# An antibody Fv against a chorismate mutase domain

One arginine stood out on the target, a chorismate mutase domain-containing protein from Micrococcales. It sat on a helix, surrounded by an aspartate, a glutamate, a tyrosine and a backbone carbonyl from the antibody's heavy chain. All structures and outcomes here were computed, with each statement about binding taken from a prediction of the interface and none from a measurement.

Target sequence: MTHPSPVGSEPLADIRTAIDRIDEDIIGLIGVREGWVEAAGKAKALSTEVVVETVDAPARVRQVIEVARARAAAAGASEDVVEATYRAMIGAFIELERGVHRTATEQS

Starting design: VH: QVQLQQSGPELVRPGVSVKISCKGSGYTFANYFMHWVKQSHAESLEWIGVIDPEYRGINYNQKFKDKATMTVDISSSTAYLELARLTSEDSAIYYCARFDYVYFALDYWGQGTLVTVSS VL: DIVMTQTPKFLLVSAGDKVTITCKASQSIGNWLTWYQQKPGQSPKLLIYYAKNRYTGVPDRFTGSGYGTDFTFTISTVQAEDLAVYFCQQSSTDDLTFGGGTKVEIK

Structure prediction before any mutation:
Amino acid sequence: MTHPSPVGSEPLADIRTAIDRIDEDIIGLIGVREGWVEAAGKAKALSTEVVVETVDAPARVRQVIEVARARAAAAGASEDVVEATYRAMIGAFIELERGVHRTATEQS
Amino acid sequence: QVQLQQSGPELVRPGVSVKISCKGSGYTFANYFMHWVKQSHAESLEWIGVIDPEYRGINYNQKFKDKATMTVDISSSTAYLELARLTSEDSAIYYCARFDYVYFALDYWGQGTLVTVSS
Amino acid sequence: DIVMTQTPKFLLVSAGDKVTITCKASQSIGNWLTWYQQKPGQSPKLLIYYAKNRYTGVPDRFTGSGYGTDFTFTISTVQAEDLAVYFCQQSSTDDLTFGGGTKVEIK
């Protein structure tokens, strides 16, 4: 990441421009993440012959959130801000994955 | 507005089975887990288990593994709880409740189904 | 199973009083704790998630705090409509467990 940090004297327009540049990178990474979530939904649809009937993991979500908090602390970011962001993102992607899975199982 | 509408009260004899329904509306049924919770007394809530309508996974509380059977019918947006070989200890209010990953909590509950097992 | 010990079991208070309820987990649960309100004749309703966050529409007088094993739920200025049983619940494991409940009565 090559984004500059503020020095404290910037005009608001320049601050907003810096944030807008960062948002482009975040959205790009969300797009990459979406591709892998789609792959997960399709892969789960192909697992029709595996007899494993456990709920897909609240444990995985707990792990992702706990890792995100630890990474935020190490990076000097607010843990609460990062956690809130990840919970919303994970929720949206869980809905996406389920939709992809439903479509893939209907086509097979 | 999310709603979970449960079937009405059951008065049954010992040894019989009962099947409770929970119809979800106002949301995409298959996107959320459904949990079942037993309330024996005003201050006694016990988790029975969870069923995932989309991926068809089921986890039971070990205490209820031989008592309860959870199923879903996605086409009617309805979850079911069947209780087998009822005894007086099964007399309780039974709730369905939706799990939401954003809150990681049971954000909407059905109105409850009273099951009374007469001796 | 994680045991959730909730105290007190019962509170009789006057309108305007501060209510404090505690919940102690038998092992660390991080912030994976939820508070529910159950008014007489009703099903439980979500109040507080992740130990401290108010659910949509929950008034500011309801607050939660804590991390790990010790959690606190507070009603800063209790009102007549707050008559209910309050439950904590952990979701740190897949086997959800509830506290024993605290009945709050007014007057």

HC and LC mark antibody heavy- and light-chain residues; residues without a prefix belong to the target. Numbering runs sequentially along each chain.

That arginine was Arg98. The heavy chain also reached its neighbours His101 and Arg102, and covered a hydrophobic patch of Val55, Pro58, Val61 and Ile94. The light chain met the helical residues Arg62, Ile65, Glu66, Asp80, Glu83 and Arg87. Each round changed the best design so far, called the parent.

## Round 1: LC G30N and LC Y50A

Together, LC G30N and LC Y50A were predicted to improve binding greatly. In CDR-L1, LC Gly30 had made no lasting contact, whereas LC Asn30 hydrogen-bonded to Glu66, an amide being a natural donor to a carboxylate.

In CDR-L2, LC Tyr50 had lain against Arg87 and hydrogen-bonded to it. LC Ala50 only grazed Glu83 and Arg87, but the backbone of HC Val102 gained a hydrogen bond to Arg87. Removing the ring may have freed the arginine to reach CDR-H3, although neither change was tested alone. The pair became part of the parent.

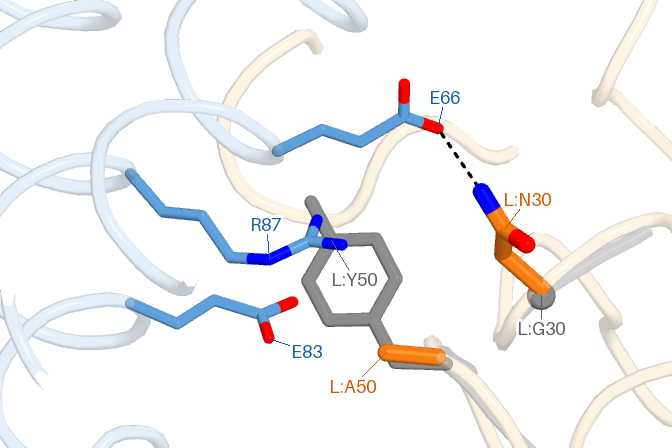
LC G30N and LC Y50A near Glu66, Glu83 and Arg87, with old side chains in gray, new ones in orange and target residues in blue. The close-ups each come from a single predicted structure, whose polar contacts are dashed; the text goes by what most predictions agree on, which may be fewer bonds.

## Round 2: HC D52E and HC E54H

The CDR-H2 pair HC D52E and HC E54H scored far below the parent and was dropped. HC Glu52 preserved the aspartate's salt bridge to Arg98. HC His54 still hydrogen-bonded to His101 and touched Arg102, but lost the glutamate's salt bridge and backbone hydrogen bond to Arg102, along with its contact with Arg98.

Arg98 also traded the backbone of HC Ala30 for that of HC Asn31 and lost touch with HC Tyr55. Removing a negative charge from this basic patch probably hurt, and the longer acid may have disturbed the fit.

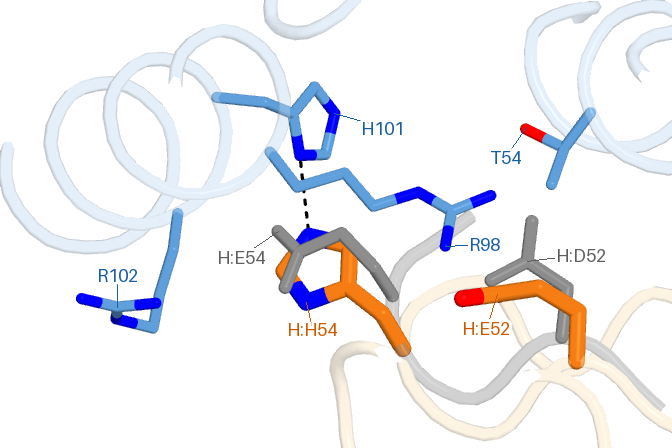
HC D52E and HC E54H beside Thr54, Arg98, His101 and Arg102.

## Round 3: LC N53S

LC N53S ranked level with the parent. Neither asparagine nor serine held a contact from this CDR-L2 position, and a new touch between HC Tyr55 and Thr54 brought no evident benefit. LC Asn53 stayed.

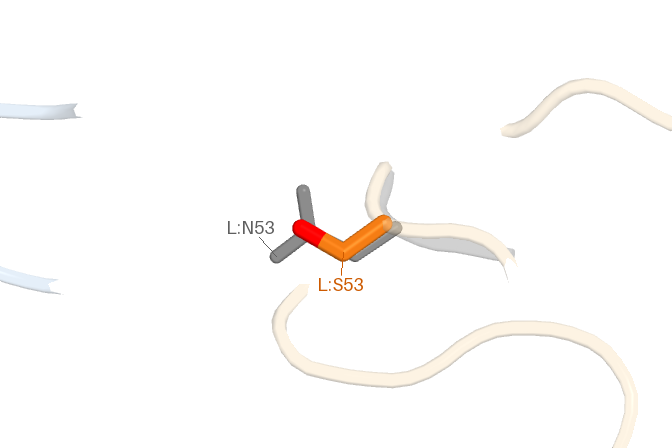
LC N53S, with no target residue near enough to be drawn.

## Round 4: HC Y101R

The calculation strongly disfavored HC Y101R. In CDR-H3, HC Tyr101 had rested on Val61 and Ile94. The arginine kept only Ile94 and brought its positive charge close to Arg98. Poorer hydrophobic cover and charge repulsion probably outweighed new contacts of HC Tyr55 with Thr54 and HC Val102 with Arg87. The parent was retained.

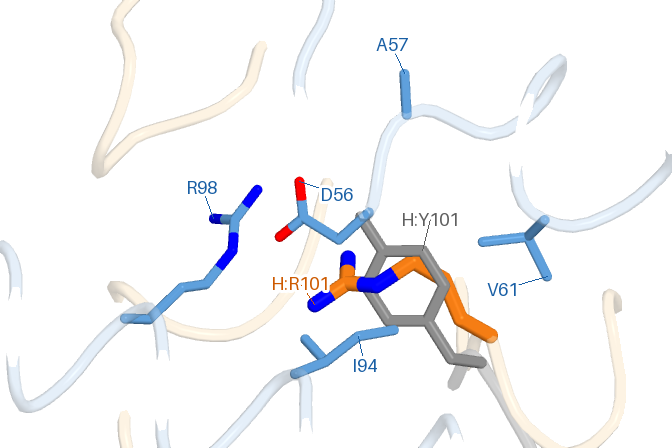
HC Y101R among Asp56, Ala57, Val61, Ile94 and Arg98.

## Round 5: HC Y103W

With HC Y103W, the design was less likely to bind, by the model, and the change was discarded. Both rings merely brushed Arg87, so the contacts did not explain the decline.

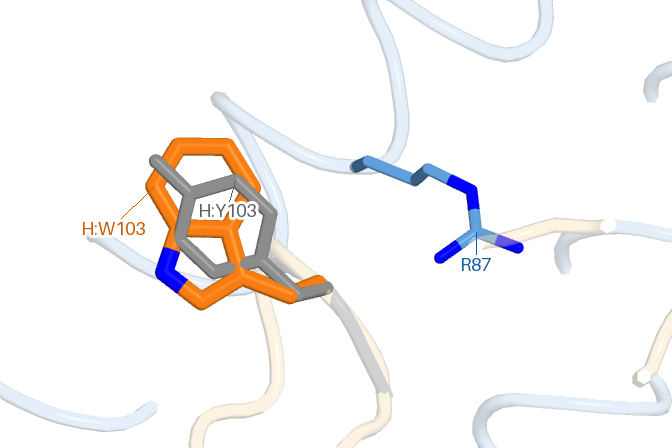
HC Y103W next to Arg87.

## Round 6: HC Y101F and LC L96Y

Combining HC Y101F with LC L96Y gave a design that ranked higher and became the parent. HC Phe101 kept Val61 and Ile94 and added Ala57 and Pro58. Without the hydroxyl, the ring plausibly sat better on this nonpolar surface, a reading consistent with the poor showing of arginine.

In CDR-L3, LC Tyr96 lightly touched Pro58 and Arg62, where leucine had held no contact. HC Ile58 also gained a backbone-to-backbone hydrogen bond with Glu53 in a target loop. The credit could not be divided between the two changes.

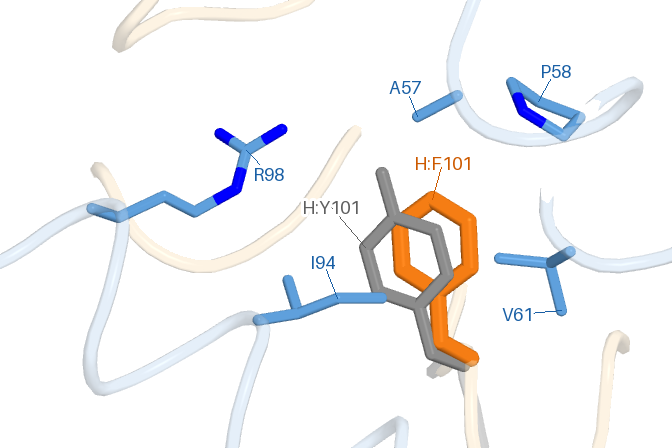
HC Y101F with Ala57, Pro58, Val61, Ile94 and Arg98.

## Round 7: HC I58V

HC I58V left predicted binding essentially unchanged. This CDR-H2 residue bonded to Glu53 through its main chain, which valine did just as isoleucine had. The parent kept HC Ile58.

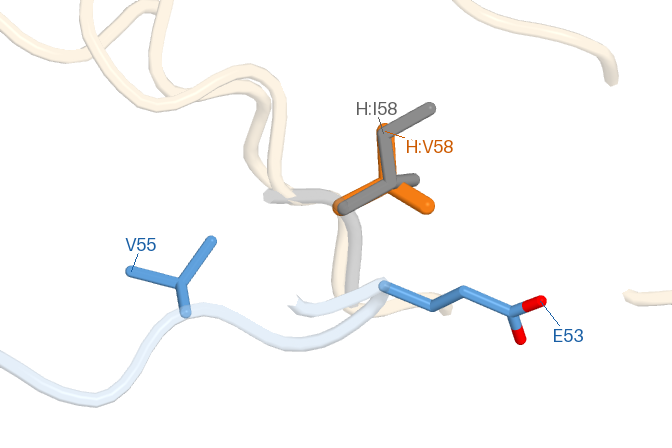
HC I58V beside Glu53 and Val55.

## Round 8: HC A30S and LC W32A

HC A30S with LC W32A ranked far lower, and the model could no longer place the antibody reliably. In the parent, HC Ala30 in CDR-H1 had offered its backbone to Arg98. LC Trp32 in CDR-L1 had spread across Arg62, Ile65 and Arg87 while hydrogen-bonding to Glu66.

Serine could in principle supply the same backbone bond, but alanine has neither the surface nor the donor group of an indole. The tryptophan's loss was therefore the likelier cause. Neither change was kept.

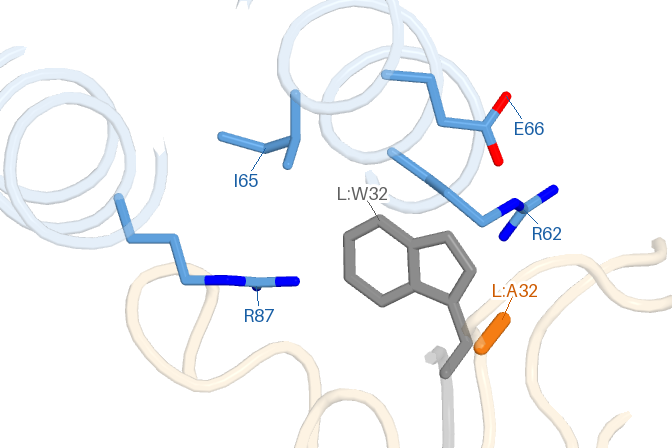
LC W32A facing Arg62, Ile65, Glu66 and Arg87.

## Round 9: HC F33L

On its own, HC F33L scored above the parent and was carried forward. In CDR-H1, HC Phe33 had contacted Val55, Pro58 and Arg98. Leucine kept the two hydrophobic partners and let go of the arginine, while HC Val50 and HC Asp52 came into contact with Val55. The smaller side chain seemed to let the target loop settle closer to CDR-H2.

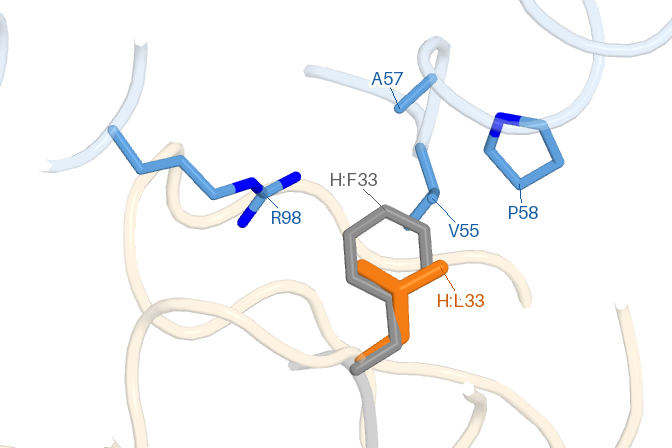
HC F33L near Val55, Ala57, Pro58 and Arg98.

## Round 10: HC N31D and LC W32A

HC N31D plus LC W32A was predicted to impair binding severely and was rejected. The modelled complex was too uncertain for new contacts to be read. HC Asn31 in CDR-H1 had touched Glu95 and hydrogen-bonded to Arg102, so an aspartate might attract one and repel the other.

As in round 8, the indole across Arg62, Ile65, Glu66 and Arg87 was gone. The repeated result pointed to LC Trp32 as an anchor, though it was never replaced alone.

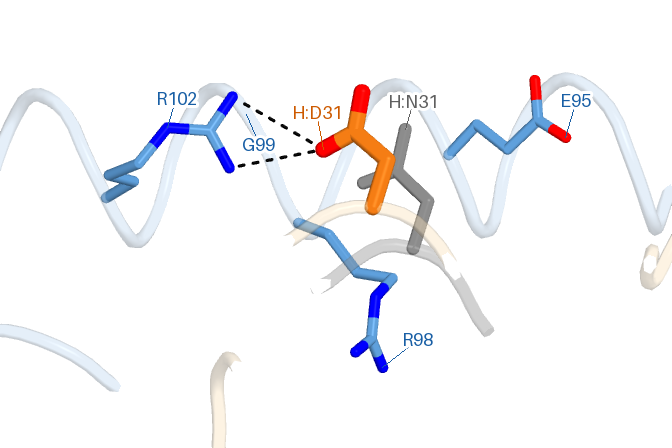
HC N31D alongside Glu95, Arg98, Gly99 and Arg102.

## Round 11: HC L33R

HC L33R was disfavored by the calculation, so leucine remained. The arginine still reached Pro58 but lost Val55 and placed a like charge near Arg98. HC Val50 and HC Asp52 also lost Val55, and the bond from HC Ile58 to Glu53 disappeared. Taken with phenylalanine and leucine, this suggested that the position suited a compact, uncharged hydrophobe.

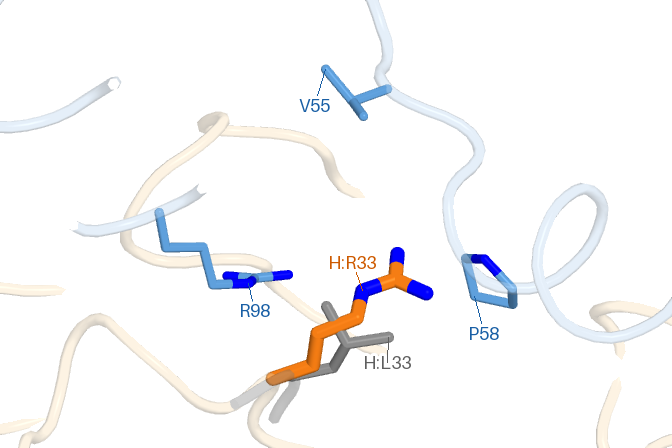
HC L33R with Val55, Pro58 and Arg98.

## Round 12: HC Y55M and LC Y96T

The design carrying HC Y55M and LC Y96T scored about the same as the parent, which was kept. In CDR-H2, HC Met55 lay against Lys44, Arg98 and His101 as tyrosine had, but lacked its hydrogen bond to Glu97. LC Thr96 gave up the faint contacts with Pro58 and Arg62, and HC Asp52 slipped off Val55. Unless opposing effects cancelled, none of these lost interactions mattered much.

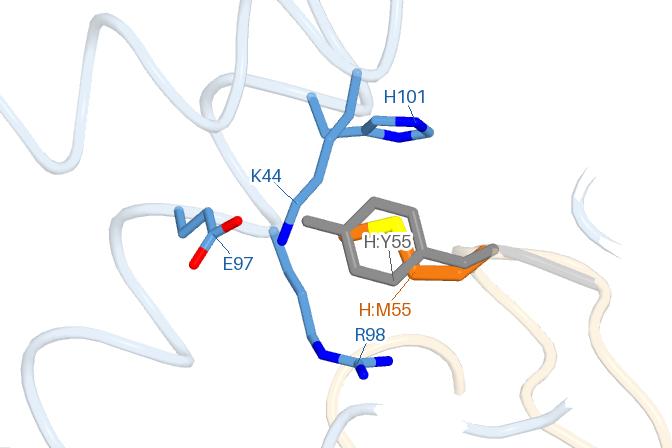
HC Y55M among Lys44, Glu97, Arg98 and His101.

## Round 13: HC D52G and HC Y55W

By the model, HC D52G with HC Y55W was much less likely to bind, and both were set aside. Glycine lost the aspartate's salt bridge to Arg98 and its contact with Val55. HC Trp55 covered Lys44, Arg98 and His101 without bonding to Glu97. HC Glu54 drew away from Arg98, and the hydrogen bonds from HC Ile58 and HC Asn59 to the target loop's backbone vanished.

Since the Glu97 bond had seemed dispensable in round 12, the missing aspartate was the stronger suspect, although the bulky indole may have contributed.

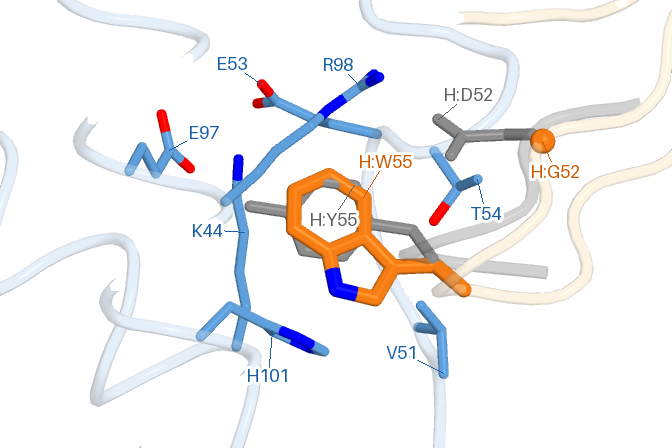
HC D52G and HC Y55W with Lys44, Val51, Glu53, Thr54, Glu97, Arg98 and His101.

## Round 14: HC D52S and LC S91I

HC D52S and LC S91I together fell far below the parent's score and were not kept. LC Ile91 in CDR-L3 preserved the backbone hydrogen bond to Arg62. HC Ser52, however, only skimmed Thr54, giving up both Val55 and the Arg98 salt bridge. HC Ala30 lost its bond to Arg98, and HC Leu33 and HC Val50 lost Val55, while HC Tyr55 picked up Thr54.

Every design that replaced HC Asp52 had fared much worse, even with glutamate. Both charge and length may have mattered, though a second change was always present.

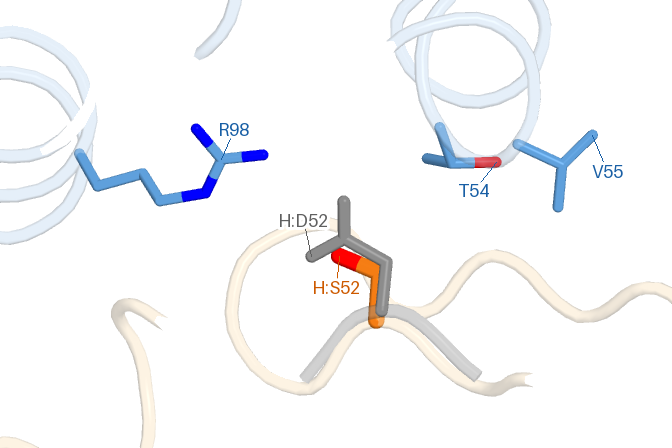
HC D52S near Thr54, Val55 and Arg98.

## Round 15: HC I58M

HC I58M ranked neither clearly higher nor lower and was not adopted. Methionine maintained the main-chain bond to Glu53, as isoleucine and valine had, which suggested that side-chain shape mattered little here.

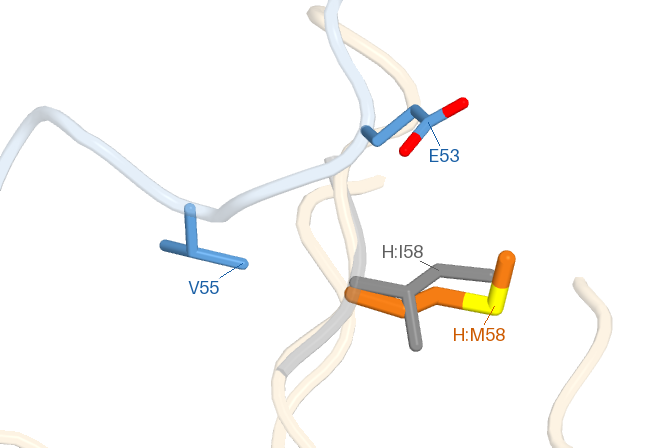
HC I58M beside Glu53 and Val55.

## The resulting design

The best design was the one from round 9, carrying HC F33L, HC Y101F, LC G30N, LC Y50A and LC L96Y. It ranked far above the start, and its interface was predicted with confidence.

Final design: VH: QVQLQQSGPELVRPGVSVKISCKGSGYTFANYLMHWVKQSHAESLEWIGVIDPEYRGINYNQKFKDKATMTVDISSSTAYLELARLTSEDSAIYYCARFDFVYFALDYWGQGTLVTVSS VL: DIVMTQTPKFLLVSAGDKVTITCKASQSINNWLTWYQQKPGQSPKLLIYAAKNRYTGVPDRFTGSGYGTDFTFTISTVQAEDLAVYFCQQSSTDDYTFGGGTKVEIK

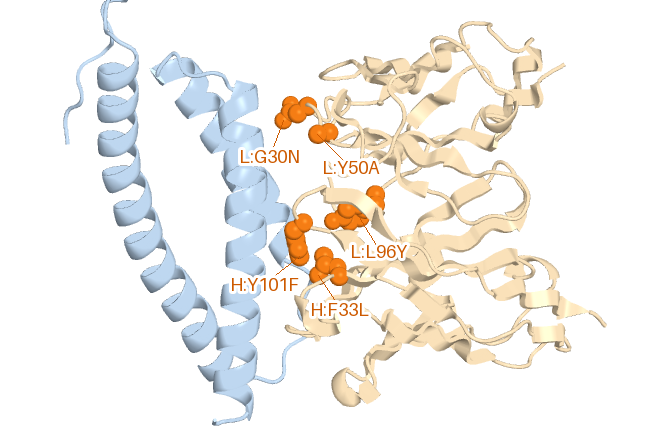
The whole final complex, with the target in pale blue, the binder in pale orange and side chains that differ from the start as orange spheres.

## What the predictions favored

Opposite Arg98, His101 and Arg102, the predictions favored acids, specifically HC Asp52 and HC Glu54. Over the patch running from Val55 through Pro58 and Val61 to Ile94, they favored nonpolar side chains: a compact leucine at HC 33 and phenylalanine at HC 101, alongside the untested HC Phe104.

On the light-chain side, the preferred designs kept the broad indole of LC Trp32 across Arg62, Ile65 and Arg87. They paired an amide at LC 30, bonded to Glu66, with a small residue at LC 50 near Arg87. LC 53 and HC 58 tolerated the substitutions tried, as did HC 55 and LC 96 when changed together to methionine and threonine.

The calculation argued against placing arginine near Arg98 from HC 33 or HC 101, enlarging HC Tyr103 to tryptophan, and combinations that replaced the CDR-H2 acids or LC Trp32.